# Mutating a minibinder against adenosylcobinamide kinase

Target, adenosylcobinamide kinase: MVARAVLVTGGVRSGKSRHAEELLADAGHVTYVAPGPTPDVEQDPDWTARIEAHRARRPAHWATVEGHDLAAALAQAPSAVLVDCLGTWLTSTIDVAQAWEAPSDDVQALVEQALEGVVEAVRSHPGPVVLVTNEVGLGVVPVHRSGRLFRDLLGTVNQRVGQVCDEVHLVVAGRVLVL

Starting binder: FDASDFEVRLFAGPPPTRMNLADVDPKYRDALVEAASDPNFDNPDVVEFEDSDGEPAIAIVRRL

A model of the two together, with the target as the first chain:
Amino acid sequence: MVARAVLVTGGVRSGKSRHAEELLADAGHVTYVAPGPTPDVEQDPDWTARIEAHRARRPAHWATVEGHDLAAALAQAPSAVLVDCLGTWLTSTIDVAQAWEAPSDDVQALVEQALEGVVEAVRSHPGPVVLVTNEVGLGVVPVHRSGRLFRDLLGTVNQRVGQVCDEVHLVVAGRVLVL
Amino acid sequence: FDASDFEVRLFAGPPPTRMNLADVDPKYRDALVEAASDPNFDNPDVVEFEDSDGEPAIAIVRRL
Repeated sequence: MVARAVLVTGGVRSGKSRHAEELLADAGHVTYVAPGPTPDVEQDPDWTARIEAHRARRPAHWATVEGHDLAAALAQAPSAVLVDCLGTWLTSTIDVAQAWEAPSDDVQALVEQALEGVVEAVRSHPGPVVLVTNEVGLGVVPVHRSGRLFRDLLGTVNQRVGQVCDEVHLVVAGRVLVL
Repeated sequence: FDASDFEVRLFAGPPPTRMNLADVDPKYRDALVEAASDPNFDNPDVVEFEDSDGEPAIAIVRRL
């Protein structure tokens, strides 16, 4: 059985990122997608320099792509893709829409619409896709609305992405449960 | 360990705020430093924690 699309989830410090990297250790070219804002080097050179100077744990031949548009990154990647993580994609999506203070149903609708693009990009990508997310919602509910919104919406994101992956891997205490 | 190597997205206001871990309010900092300084830190990671007042909180921590 060949798993082309895998969603890797787990709690804090579960080992999920290491597991996701190991799934692609023997892939040739890998595009690493770090969802989030694209730094403007001319406007924020210190932040950009820290990112570039960080000694990457990833193999040197992996390419790094940053930006909020995950569907585009998946569509443009020439081969295997590692996305780390869906949580940062979710915050970036709401940031770009400037929607953190919008009614919760409106935020959900915009996230669901953006998710349609991501799901289709995962489904149609010709090479391996590994996406990292967090398992949230088993703990206490955060005090602030933005935290509750994030927690609830990440659950929705994980369900939708998980439905189009061939496997879901839950990493617990360094061990993997394949679903 | 250098807190200035980490970015935090803190869900403690109407929009969550993005800041360097070194600049995070002491109310939240100890828990986030503990998470970020762990040798097994998953980068990035979603950290569910209690703040210094015992109130439940959540943040995303990323090494720059």

All structures and binding outcomes here are computed predictions, not measurements.

## Mutant 1

How do E7T, F11H, P44K and I58W affect the starting binder?

Prediction: The mutant ranks far lower and is dropped. It has no reliable pose, so its contacts are unknown. Originally, binder Phe11 and Ile58 share target Phe150, and binder Pro44 rests against target Asp84, Cys85 and Thr88. Altered size and polarity may spoil this packing.

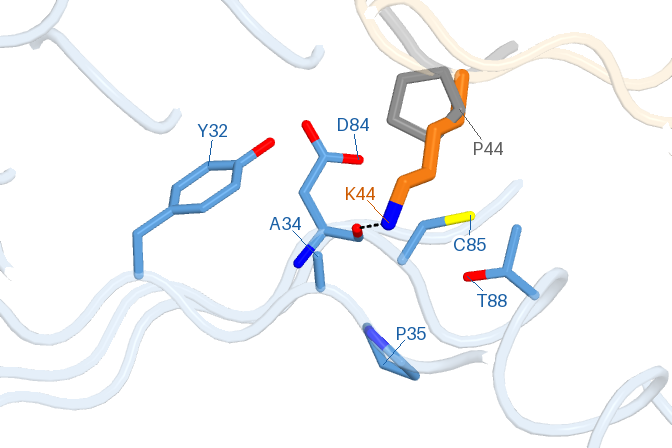
P44K (old side chain gray, new orange) with target residues in blue, including Asp84, Cys85 and Thr88. Only one of the repeated predictions is pictured each time, with dashes for its possible hydrogen bonds; only those that persist from model to model count as bonds in the text.

## Mutant 2

What do E7R and P56A do to the starting binder?

Prediction: Predicted binding is essentially unchanged, and neither mutation is kept. Binder Arg7 adds salt bridges to target Glu42 and Asp44. Binder Ala56 packs less extensively than proline but retains the backbone hydrogen bond to target Val143. These changes may cancel or simply matter little.

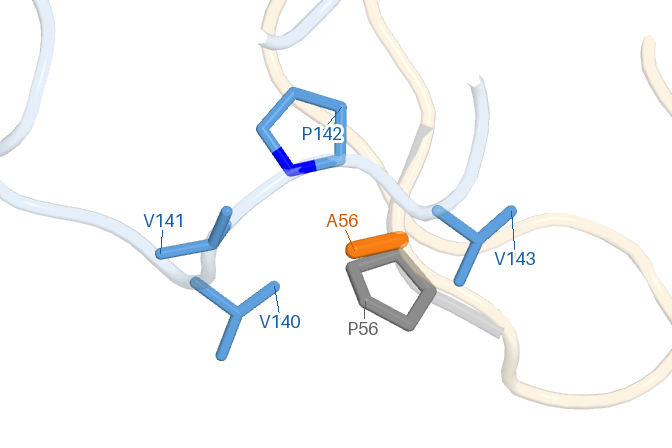
P56A with target Val140, Val141, Pro142 and Val143.

## Mutant 3

How does the starting binder fare with R9N and D45R?

Prediction: Predicted affinity falls sharply, so both are dropped. Binder Asn9 lacks arginine's salt bridge to target Asp95. Binder Arg45 loses aspartate's salt bridge to target Lys16 and hydrogen bonds to target Arg13 and Asn134. A positive charge near that lysine is plausibly costly, though neither mutation is isolated.

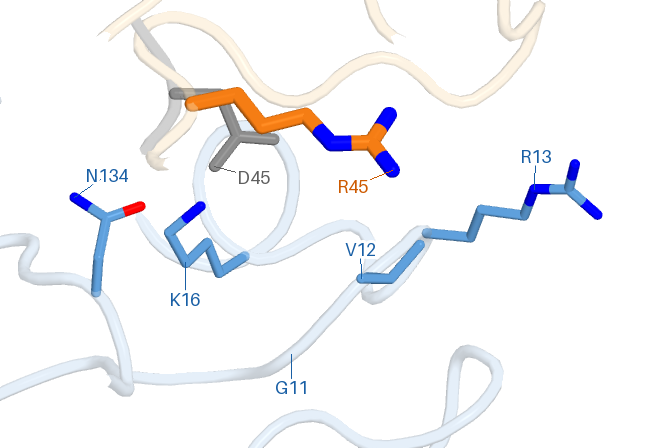
D45R with target Val12, Arg13, Lys16 and Asn134.

## Mutant 4

What follows from N43D, in a binder loop?

Prediction: The mutant ranks higher and becomes the best design so far. Both side chains only graze target Ser17, Tyr32 and Asp84, so direct contacts leave the gain unexplained. Elsewhere, binder Arg63 now lies against target Arg57, whose positive charge might also favor a more acidic loop.

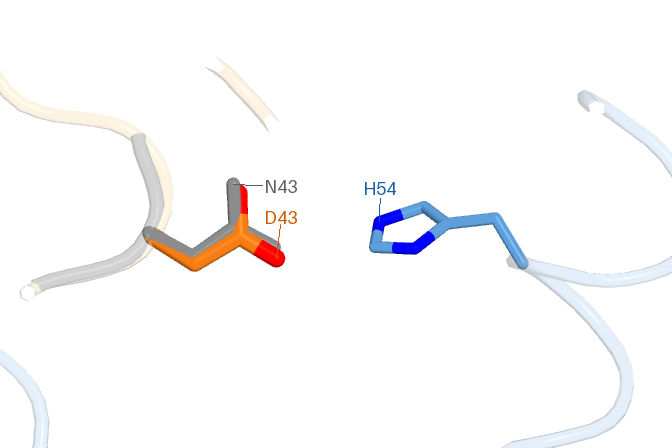
N43D with target His54.

## Mutant 5

What happens on adding E48Q and E50R to the binder's third strand?

Prediction: Predicted affinity rises, and both carry forward. Binder Gln48 retains contact with target Val136, while position 50, previously without a steady partner, brushes target Val140. Binder Asp43 also gains a salt bridge to target Arg57. Neither mutation can be credited separately.

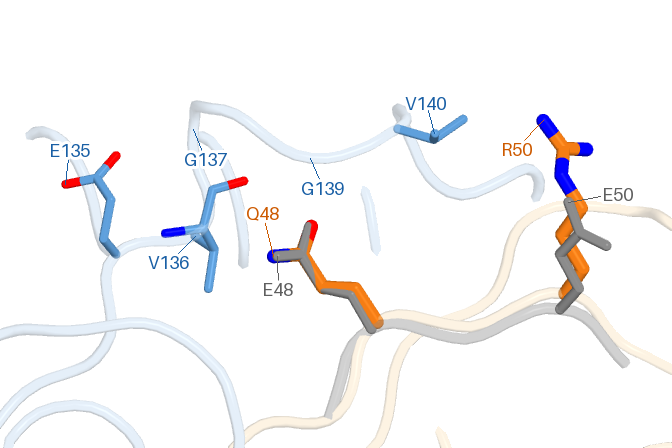
E48Q and E50R with target Val136, Gly137 and Val140.

## Mutant 6

How do R9P, R18E, N40S and I60K affect the best design so far?

Prediction: Predicted binding is far weaker, and all are discarded. No dependable pose emerges. Proline may disrupt the binder's first strand, and lysine puts a charge where binder Ile60 met target Thr88 and Phe150.

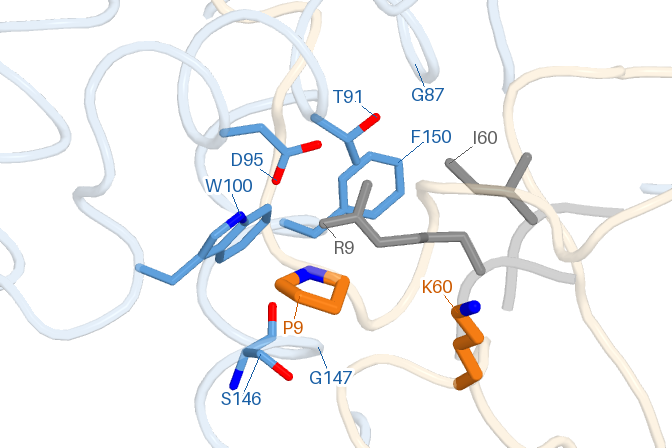
I60K and R9P, overlaid on the earlier pose, with target Thr91, Asp95 and Phe150.

## Mutant 7

What is the effect of A12G and E55D?

Prediction: The pair is predicted to impair binding and is dropped. Binder Gly12 gains a backbone hydrogen bond to target His144, and binder Asp55 meets target Val143 more fully than glutamate did. These contacts do not explain the decline; glycine may loosen the loop.

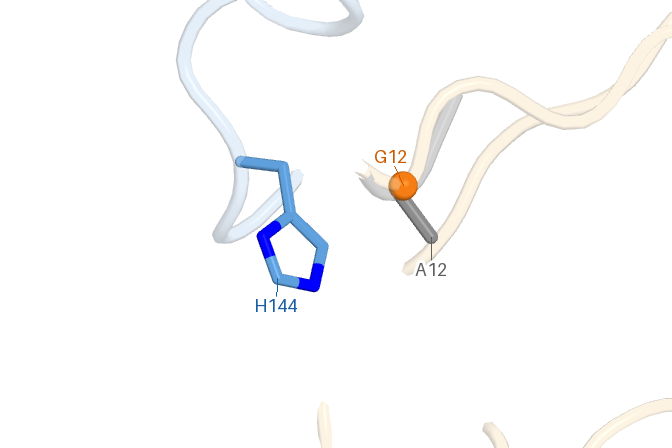
A12G with target His144.

## Mutant 8

What if two binder prolines change, through P44T and P56G?

Prediction: Predicted affinity decreases, so the prolines stay. Binder Thr44 keeps packing against target Cys85 but not Asp84 or Thr88. Binder Gly56 retains its backbone hydrogen bond but gives up target Val140, Val141 and Pro142. Either loss could matter.

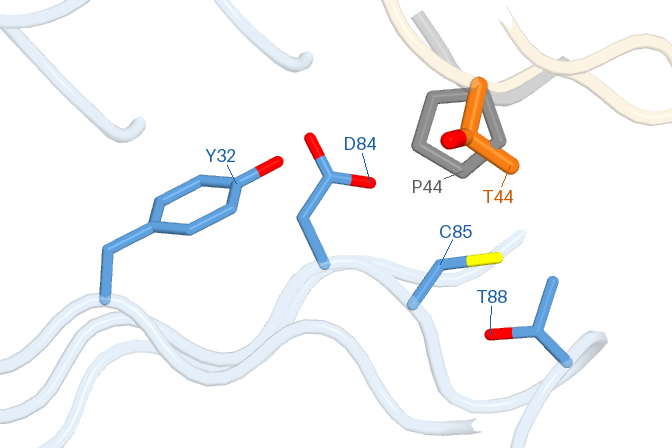
P44T with target Tyr32, Asp84, Cys85 and Thr88.

## Mutant 9

What does P44T do alone?

Prediction: It ranks lower than the best design so far and is rejected. Threonine only skims the surface proline covered, and binder Asp42 loses hydrogen bonds to the backbone of target Ser14 and Gly15. Proline's rigid ring probably helps position this acidic loop.

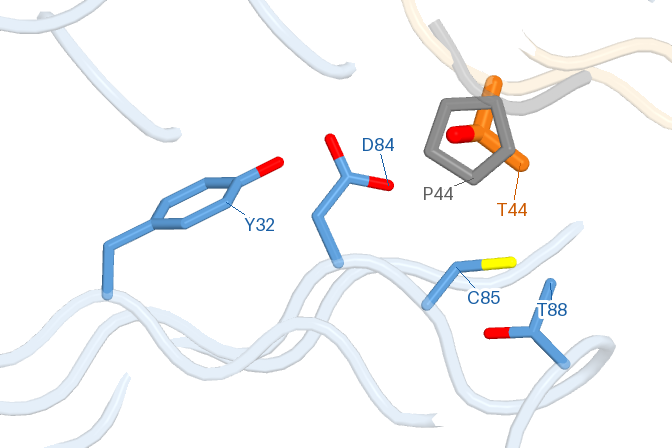
P44T with target Tyr32, Asp84, Cys85 and Thr88.

## Mutant 10

What does P56G do alone?

Prediction: Predicted affinity holds about level, and the mutation is not adopted. Proline's packing disappears from the binder's fourth strand, but the backbone hydrogen bond to target Val143 survives. Binder Arg50 and Glu55 settle against target Val140 and Val143, respectively, perhaps compensating.

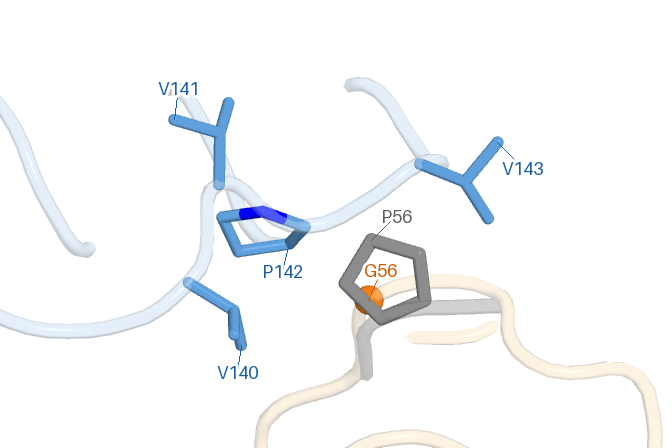
P56G with target Val140, Val141, Pro142 and Val143.

## Mutant 11

How do R9W, P15K, Q48E and P56G fare together?

Prediction: Predicted binding is stronger, making this the best design so far. Binder Trp9 trades a salt bridge with target Asp95 for packing against target Thr88 and Thr91. Binder Lys15 still meets target Trp100, and the restored binder Glu48 hydrogen-bonds to the backbone of target Gly137. The broad aromatic ring and added bond may help, but the gain belongs to the combination.

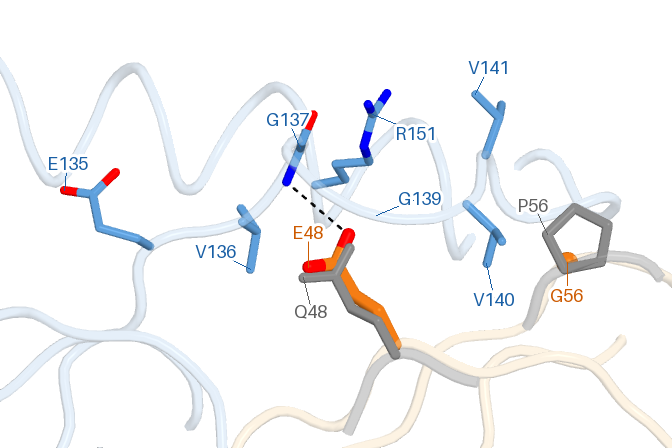
Q48E and P56G with target Val136, Gly137, Val140 and Val141.

## Mutant 12

What does D45N do to this design?

Prediction: Predicted affinity falls, so aspartate stays. Binder Asn45 still hydrogen-bonds to target Asn134, but the salt bridge with target Lys16 becomes a hydrogen bond. Since the side chains are similar in size, the negative charge appears to matter.

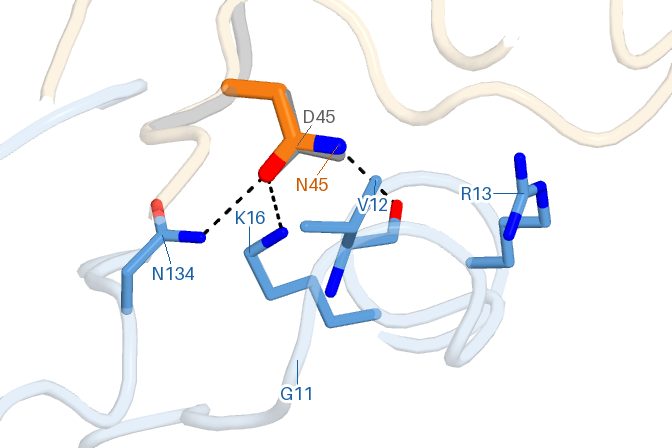
D45N with target Val12, Arg13, Lys16 and Asn134.

## Mutant 13

How does the binder respond to D43Y?

Prediction: The mutant ranks far lower and is discarded. Binder Tyr43 lacks aspartate's light contacts with target Arg57 and Arg58. Such faint contacts hardly explain so large a drop; lost electrostatic attraction and added bulk may both contribute.

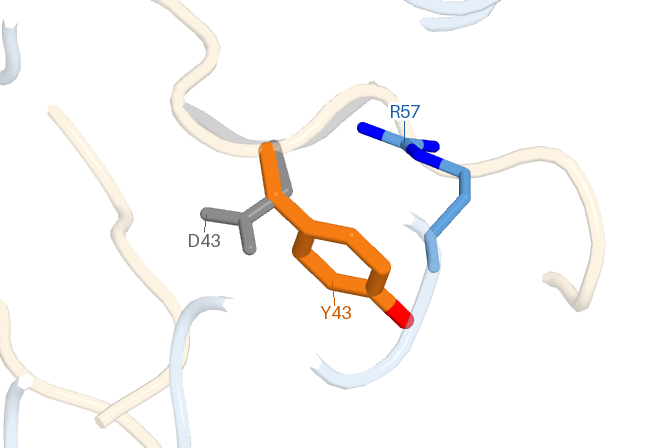
D43Y with target Arg57.

## Mutant 14

What follows from P14G and D45E?

Prediction: Predicted binding is weaker, and neither is kept. Binder Gly14 loses proline's packing against target Glu101. Binder Glu45 preserves the salt bridge to target Lys16 but not the hydrogen bond to target Asn134. Either mutation could be responsible.

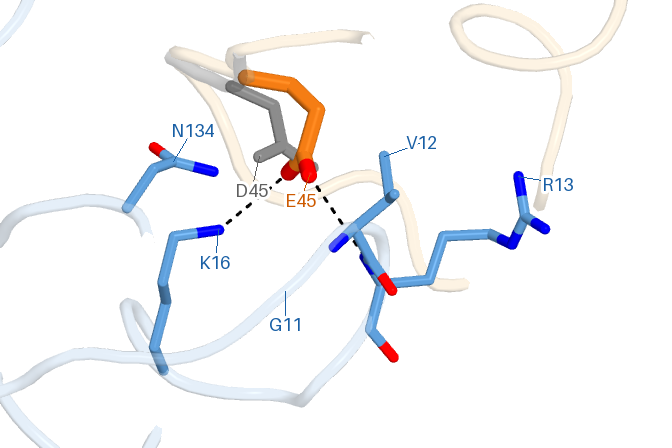
D45E with target Val12, Arg13, Lys16 and Asn134.

## Mutant 15

What do P16V, N40W, I60Q and R63Y do together?

Prediction: They are predicted to impair binding greatly and are dropped. The contacts offer no clear reason, since several are gained. Binder Gln60 still meets target Thr88 and Phe150 and adds hydrogen bonds to target Gly87 and Thr91. Burying a polar amide in place of isoleucine may cost more than those bonds repay, though the other mutations could contribute.

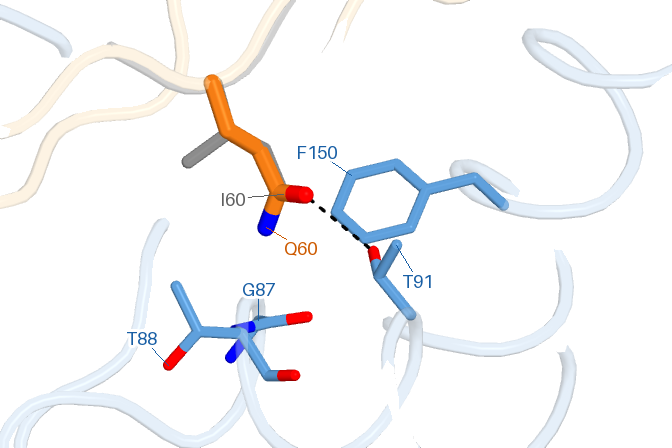
I60Q with target Gly87, Thr88, Thr91 and Phe150.

## Mutant 16

What does D45E do alone?

Prediction: Predicted affinity decreases, and aspartate is retained. Glutamate keeps the same partners, but binder Asp42 and Val46 lose packing against target Arg13 and Val136, respectively. The longer side chain may displace its neighbours, suggesting that length matters alongside charge.

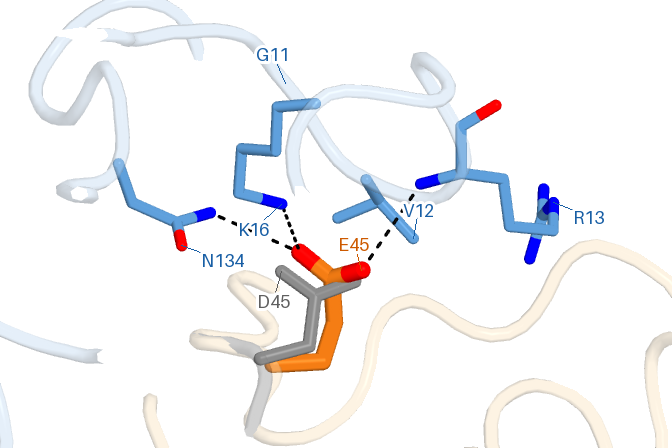
D45E with target Val12, Arg13, Lys16 and Asn134.

## Mutant 17

What is the effect of F11V, K15H, R18Y and I58Q?

Prediction: Predicted affinity falls steeply, and none is kept. Binder Val11 loses phenylalanine's contacts with target Trp100, Gly147 and Phe150. Binder Gln58 also loses target Phe150, and binder Tyr18 lacks arginine's contact with target Pro37. Lost hydrophobic packing is a likely cause, though no mutation is isolated.

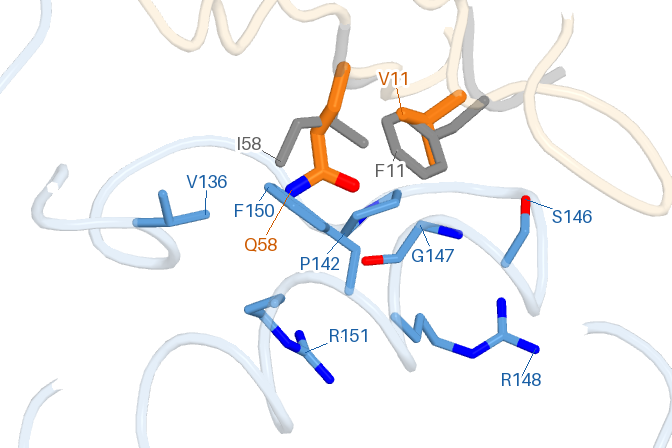
F11V and I58Q with target Pro142, Ser146, Gly147 and Phe150.

## What the target wants from a binder

The best design overall is mutant 11, which ranks far higher than the start and carries R9W, P15K, N43D, E50R and P56G.

Its sequence: FDASDFEVWLFAGPKPTRMNLADVDPKYRDALVEAASDPNFDDPDVVEFRDSDGEGAIAIVRRL

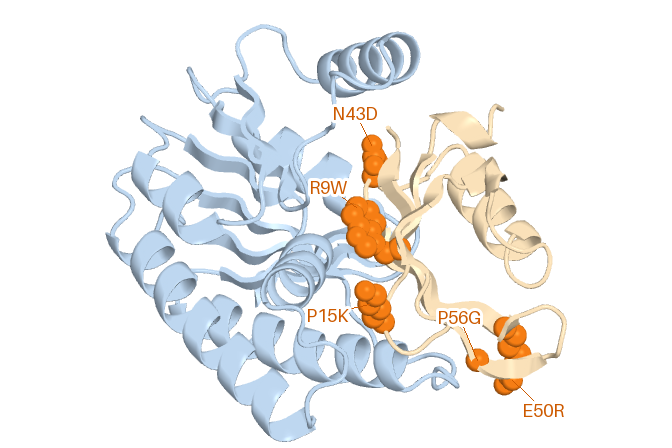
The final complex, with the target pale blue, the binder pale orange and side chains that differ from the start as orange spheres.

The predictions favor an acidic binder loop, with Asp42 and Asp45 engaging target Lys16 and the nearby backbone. Binder position 45 prefers aspartate to asparagine or glutamate, position 44 prefers proline to threonine, and position 43 does best with aspartate near target Arg57 and Arg58.

They also favor hydrophobic binder residues Phe11, Val46, Ile58 and Ile60 around target Phe150, with binder Trp9 against target Thr88 and Thr91, although this rests on contacts and combined mutations. Binder position 56 bonds through its backbone and tolerates glycine.

For stronger predicted binding, avoid removing the charge or lengthening the side chain at binder position 45, placing tyrosine at 43, or making the residues around target Phe150 smaller or more polar.